Client: A lone tryptophan sits in the binding site on my target, the flagellar secretion chaperone FliS. What does the surface around it want from a 65-residue minibinder?

The target is: MNYASALNQYKSVGLQTGIVDATPHHLIAKLLEGALDRLASAKGAINRNEIARKGELLSSVIAIVDGMRASLDYQRGGEIAANLGSLYDYIERRLVEAGVSSDTAVLDEVSALLKEVKAGWESVPAEARSMQS

The starting binder is: MSESERESLRELVGKLGNPDTVEKISGNPEALEALKEVVEKLESGDPDDDKEIEEAVERFKRALS

Consultant: That tryptophan, target W121, meets the binder's first helix, while the other two helices cover neighbouring hydrophobic and charged patches. Every structure and outcome here comes from computational prediction, with no experiment behind it. Each variant is compared with the template, the best design so far. Substitutions always belong to the binder.

Client: I'm curious whether K15N leaves the target bound more firmly. The lysine rests against target E127.

Consultant: No, just as firmly in the prediction, so the template stays. Asparagine finds no lasting partner, which suggests that the E127 contact contributes little.

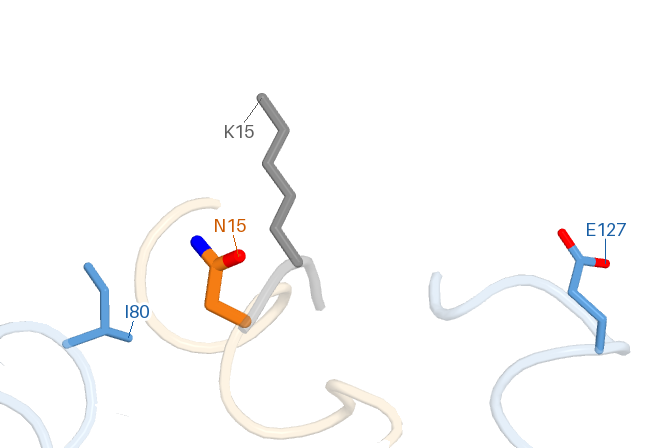
K15N near target I80 and E127, with the old side chain gray, the new one orange and target residues blue. Here and below, any dashes link polar atoms that lie close in one sampled model; the text counts only contacts that most of the models share.

Client: True or false: L16Y/D50E strengthens binding. Binder L16 touches target I80, while D50 forms salt bridges with target R38 and R53, close to the like-charged E56.

Consultant: True, predicted binding improves, and this becomes the template. Tyrosine stays on I80. Glutamate keeps the salt bridges and adds a hydrogen bond to target S60. Either its longer reach or the broader aromatic surface could help; this variant cannot separate them.

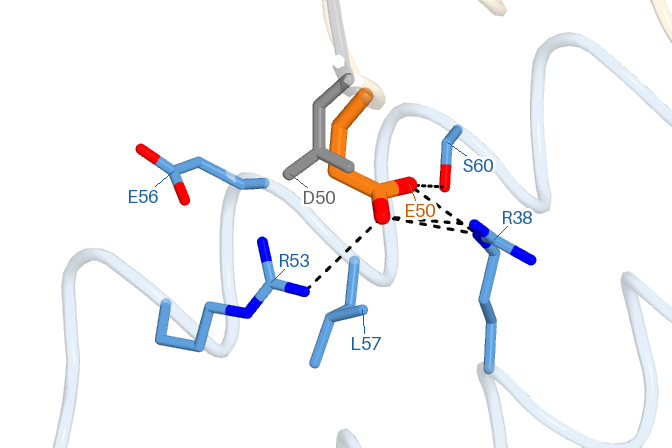
D50E beside target R38, R53, E56 and S60.

Client: Estimate whether G14S/L42F improves, impairs or maintains binding. In helix 1, G14 grazes target G120, S123 and V124; in helix 2, L42 lies against target L31, G34 and R38.

Consultant: It likely impairs predicted binding. Serine settles against G120, and phenylalanine adds target K30 and I64, but binder R10 loses target G120. The extra bulk at either site may disturb a close fit.

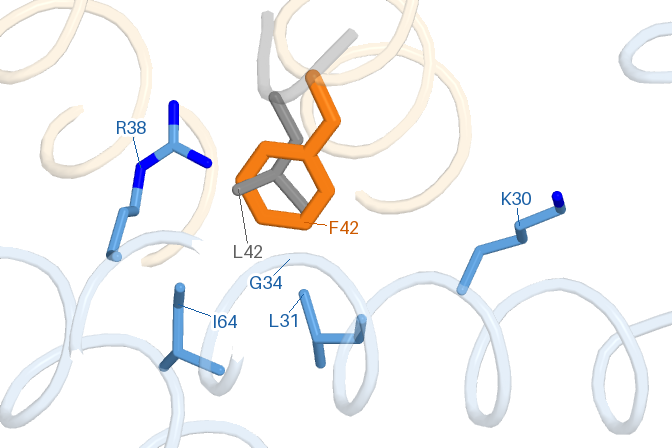
L42F among target K30, L31, G34, R38 and I64.

Client: Binder E23 forms a salt bridge with target R76. Following E23Q, how does the binder compare with the template?

Consultant: It is expected to bind comparably, and E23 stays. Glutamine hydrogen-bonds to R76, so a neutral polar partner appears sufficient there.

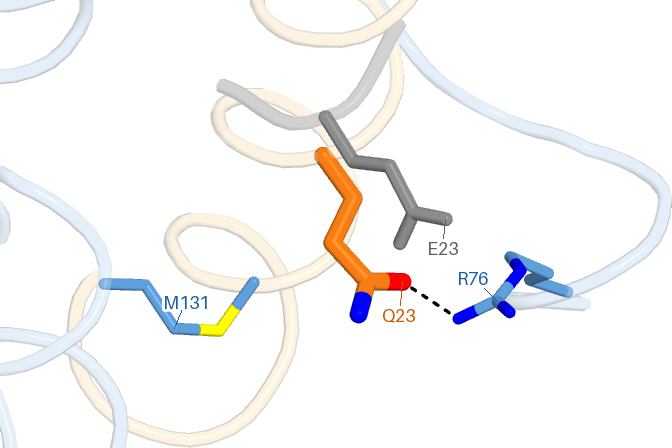
E23Q with target R76 and M131.

Client: Where does V39M/E54F land relative to the template? V39 touches target L27 and K30. E54, in helix 3, hydrogen-bonds to target S59 and the S60 backbone and touches A63.

Consultant: Below it in predicted binding. Methionine adds target I19, while phenylalanine touches S59 and A63 without hydrogen bonds. Binder L35 and V38 also lose target L31. The cost could lie in the missing polar bonds or in looser packing of helix 2.

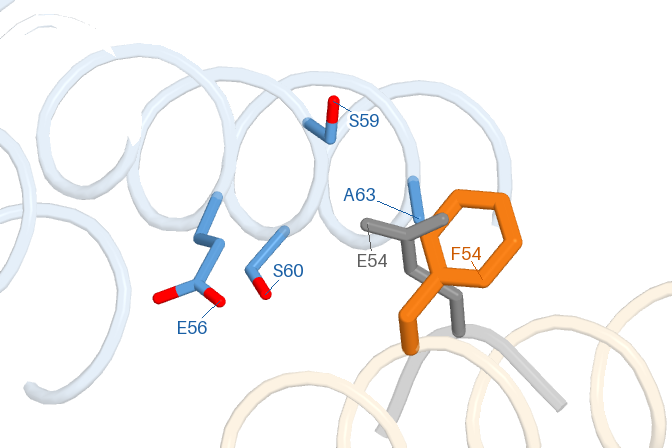
E54F beside target E56, S59, S60 and A63.

Client: Does L12M/D20L bring about stronger binding? Both sit in helix 1, with L12 against target I80 and L84, and D20 only brushing target D73, R76 and G77.

Consultant: Yes, stronger binding is predicted, and both substitutions enter the template. Methionine adds target N83, and leucine lies against R76. Flexible methionine may fit its patch better, or leucine may benefit from the arginine's hydrocarbon stem. Neither is tested alone.

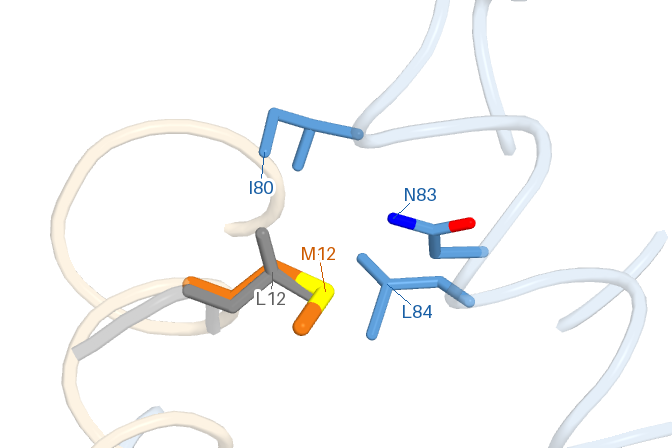
L12M with target I80, N83 and L84.

Client: I'd appreciate your insight on whether V22L/L32R holds the target more firmly. V22 touches target H25 and W121, and L32 covers target P24.

Consultant: No, less firmly, as modelled. The new leucine adds P24, but arginine only skims target P24 and L27. Trading a hydrophobic contact for a charged side chain is a plausible cost, though crowding at position 22 is also possible.

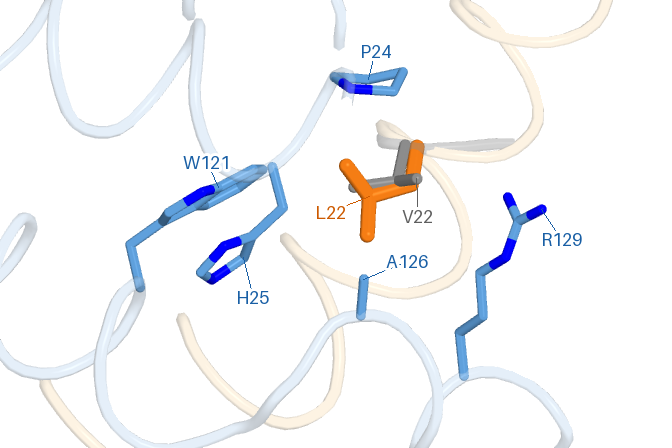
V22L near target P24, H25 and W121.

Client: True or false: V13L/N18Y strengthens binding. V13 nestles against target V117, G120 and W121. N18 touches W121 and hydrogen-bonds to its backbone and to target H25.

Consultant: False; computed binding gets weaker. Leucine adds target L84, and tyrosine spreads over target H25, W121, V124 and R129, but the asparagine's hydrogen bonds vanish. Binder R10 also loses packing against target E116 and A119. Broader contact apparently fails to compensate.

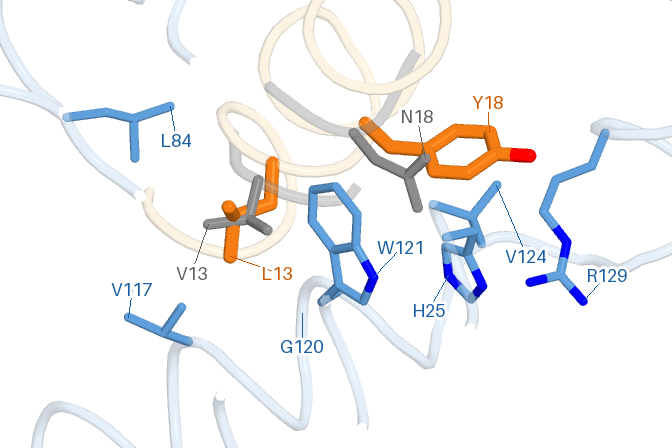
V13L/N18Y around target H25, L84, V117, W121 and V124.

Client: What is your estimate for V13M/K24E: improved, impaired or maintained binding? V13 occupies that same spot beside target W121, and K24 hydrogen-bonds to the backbone of target A70 and L72.

Consultant: Likely impaired, according to the prediction. Methionine gains target L84 but loses W121. Glutamate cannot donate hydrogen bonds to backbone carbonyls, and it sits near the negative target D73. Either substitution could be responsible.

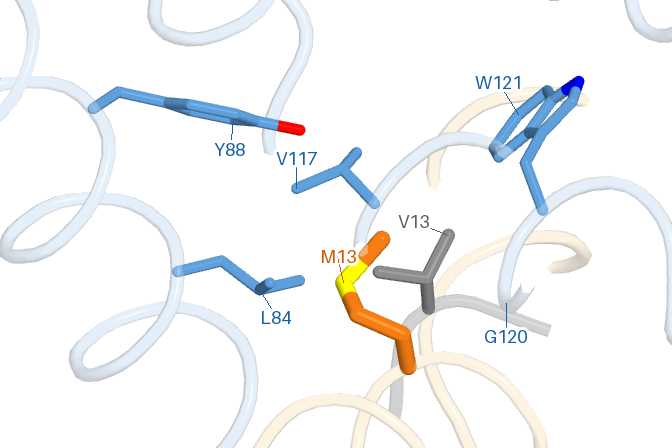
V13M among target L84, Y88, V117, G120 and W121.

Client: How does the binder compare with the template after K24N/L64T? K24 makes those backbone bonds, and L64, in helix 3, rests on target A70 and S71.

Consultant: It is predicted to bind worse. Asparagine bonds to target D73 and R76 instead, and threonine hardly reaches A70 or S71. With either K24 replacement, binder T21 loses its hydrogen bond to the S71 backbone. Lysine may therefore help seat this region, although neither variant isolates it.

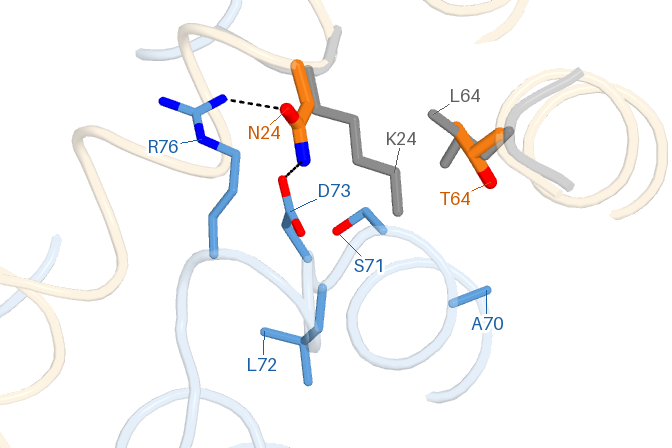
K24N/L64T beside target A70, S71, L72, D73 and R76.

Client: Where does T21W/E33N land? Besides that backbone bond, T21 touches target S71 and W121. E33 has no stable target contact.

Consultant: Far below the template in computed binding. The new tryptophan touches target S71, L72, Y88 and W121 and hydrogen-bonds to S71, but the backbone bond is gone. Binder N18 loses its packing on W121, and binder K24 its bond to target A70. I suspect the large ring displaces its neighbours, though E33N cannot be excluded.

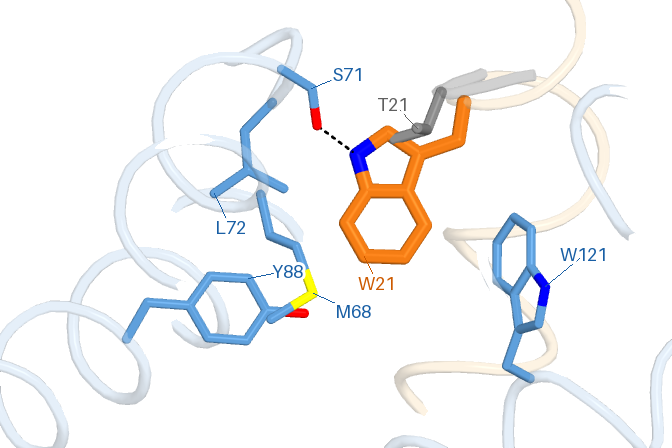
T21W among target M68, S71, L72, Y88 and W121.

Client: Does R10S produce stronger binding? This helix 1 arginine forms a salt bridge with target E116 and lies along A119 and G120.

Consultant: No, predicted binding weakens. Serine offers only a hydrogen bond to the G120 backbone. Since this is the sole substitution, the arginine's charge, its long packing surface, or both seem to matter.

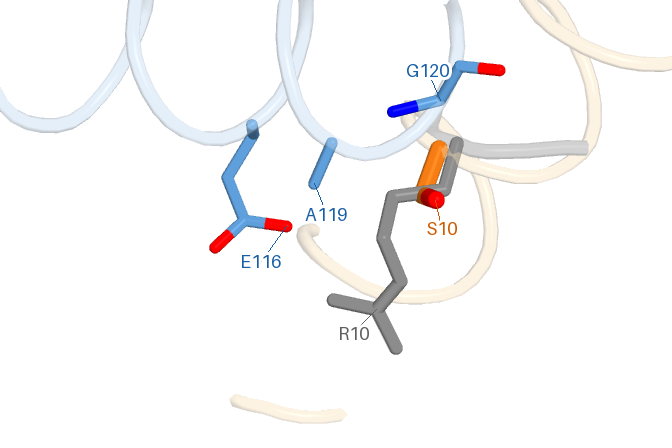
R10S with target E116, A119 and G120.

Client: I wonder whether E30I/L35F grips the target more firmly. In helix 2, E30 has no regular target partner, while L35 meets target L27, I28 and L31.

Consultant: No, far less firmly in the prediction. Isoleucine makes no steady contact, phenylalanine touches the same residues as leucine, and binder I25 loses target I28. The ring may fit poorly, but the contacts do not explain so large a drop.

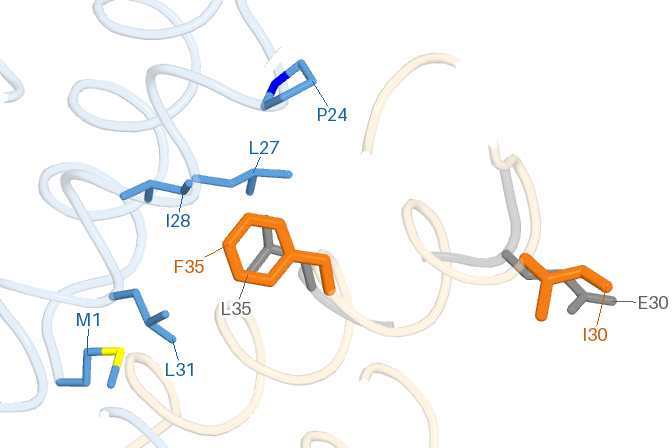
E30I/L35F with target P24, L27, I28 and L31.

Client: True or false: N18F/V39M strengthens binding. N18 bonds to target H25 and the W121 backbone, and V39 sits against target L27 and K30.

Consultant: False; binding is expected to weaken. Methionine keeps valine's partners. Phenylalanine touches target H25 and V124 without hydrogen bonds, and both it and binder V22 lose W121. Together with N18Y, this suggests a preference for a small polar residue, but V39M also appears only in weaker variants.

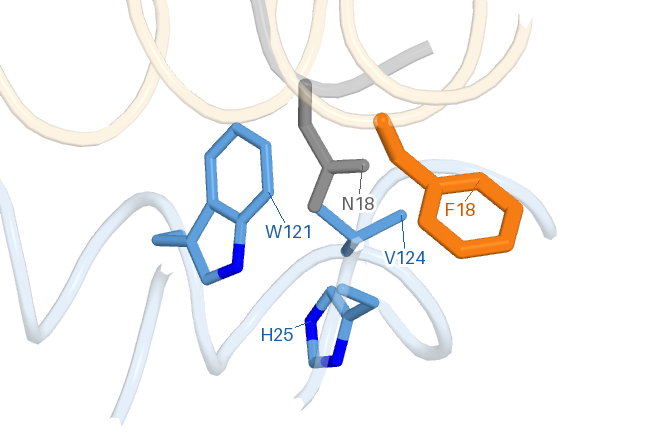
N18F beside target H25, W121 and V124.

Client: Estimate whether reverting with E50D improves, impairs or maintains binding. E50 pairs with target R38 and R53, hydrogen-bonds to S60 and touches E56 and L57.

Consultant: It likely maintains predicted binding, and the template keeps E50. Aspartate retains the salt bridges while losing the S60 bonds, so charge seems more important than reach. That hints that L16Y drives the earlier paired gain, although the template now differs elsewhere.

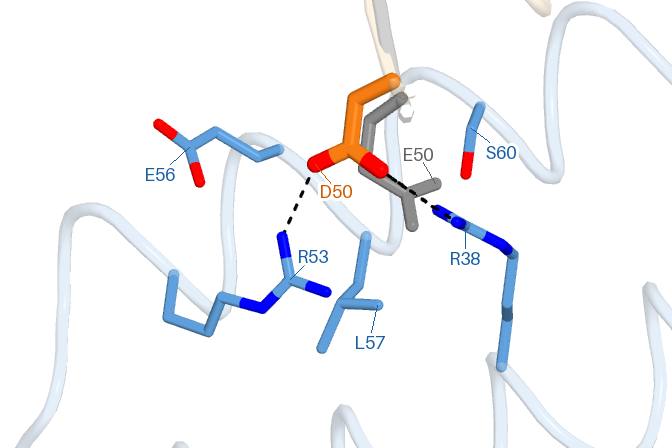
E50D near target R38, R53, E56, L57 and S60.

Client: Binder G17, in helix 1, makes only glancing contact with target L84 and W121. Following G17N, how does the binder compare?

Consultant: It is predicted to bind better and becomes the template. Asparagine rests against L84, which gains contact with binder V13 and loses it with binder M12. A modest side chain may fill spare room, and replacing glycine may also steady the helix.

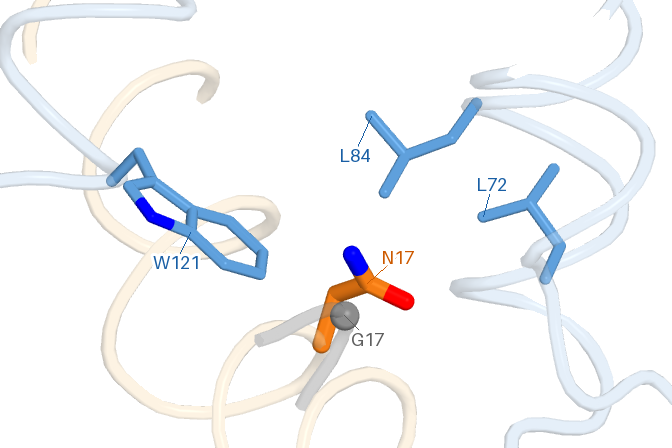
G17N with target L72, L84 and W121.

Client: Which design is best overall?

Consultant: The one carrying L12M/L16Y/G17N/D20L/D50E. Its predicted binding is far better than the starting design's, and its interface is modelled with confidence.

Its sequence is: MSESERESLREMVGKYNNPLTVEKISGNPEALEALKEVVEKLESGDPDDEKEIEEAVERFKRALS

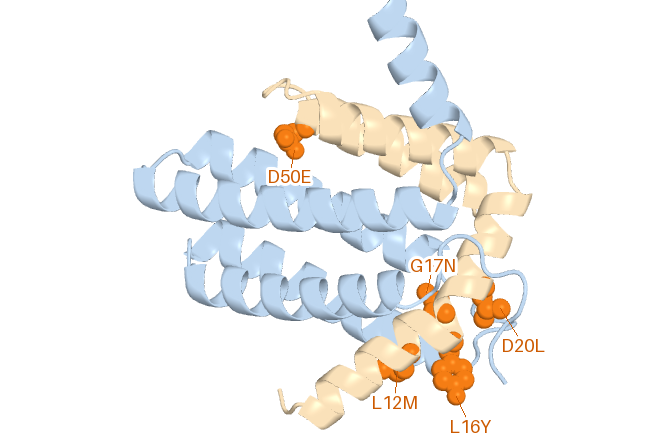
The final complex, with the target pale blue, the binder pale orange and side chains that differ from the start as orange spheres.

Client: So what does this target want from a binder?

Consultant: The predictions favor moderately sized hydrophobic side chains at the core: binder V13 and V22 around target W121, and binder I25, L32, L35, V39 and L42 along the target helix bearing P24, L27, I28 and L31. The gains cluster on helix 1, where M12, Y16, N17 and L20 face target I80, L84 and R76. Of these, only G17N shows a benefit alone.

They also favor keeping the polar anchors: binder R10 against target E116, and hydrogen-bond donors at binder N18, T21 and K24 that reach the target backbone. The best design retains E54 beside target S59 and S60. Either acidic residue serves at binder position 50, opposite target R38 and R53, while positions 15 and 23 tolerate neutral amides.

The predictions discourage shortening R10 to serine, and they argue against aromatic rings at binder positions 21 and 35 especially, and also at 18, 42 and 54. Larger residues at 13, 22 and 39, arginine at 32 and an acid at 24 look unfavorable too. Apart from R10S, those warnings rest on paired substitutions and remain tentative. Several weaker variants touch additional target residues, so new contacts look most useful when the existing anchors stay in place.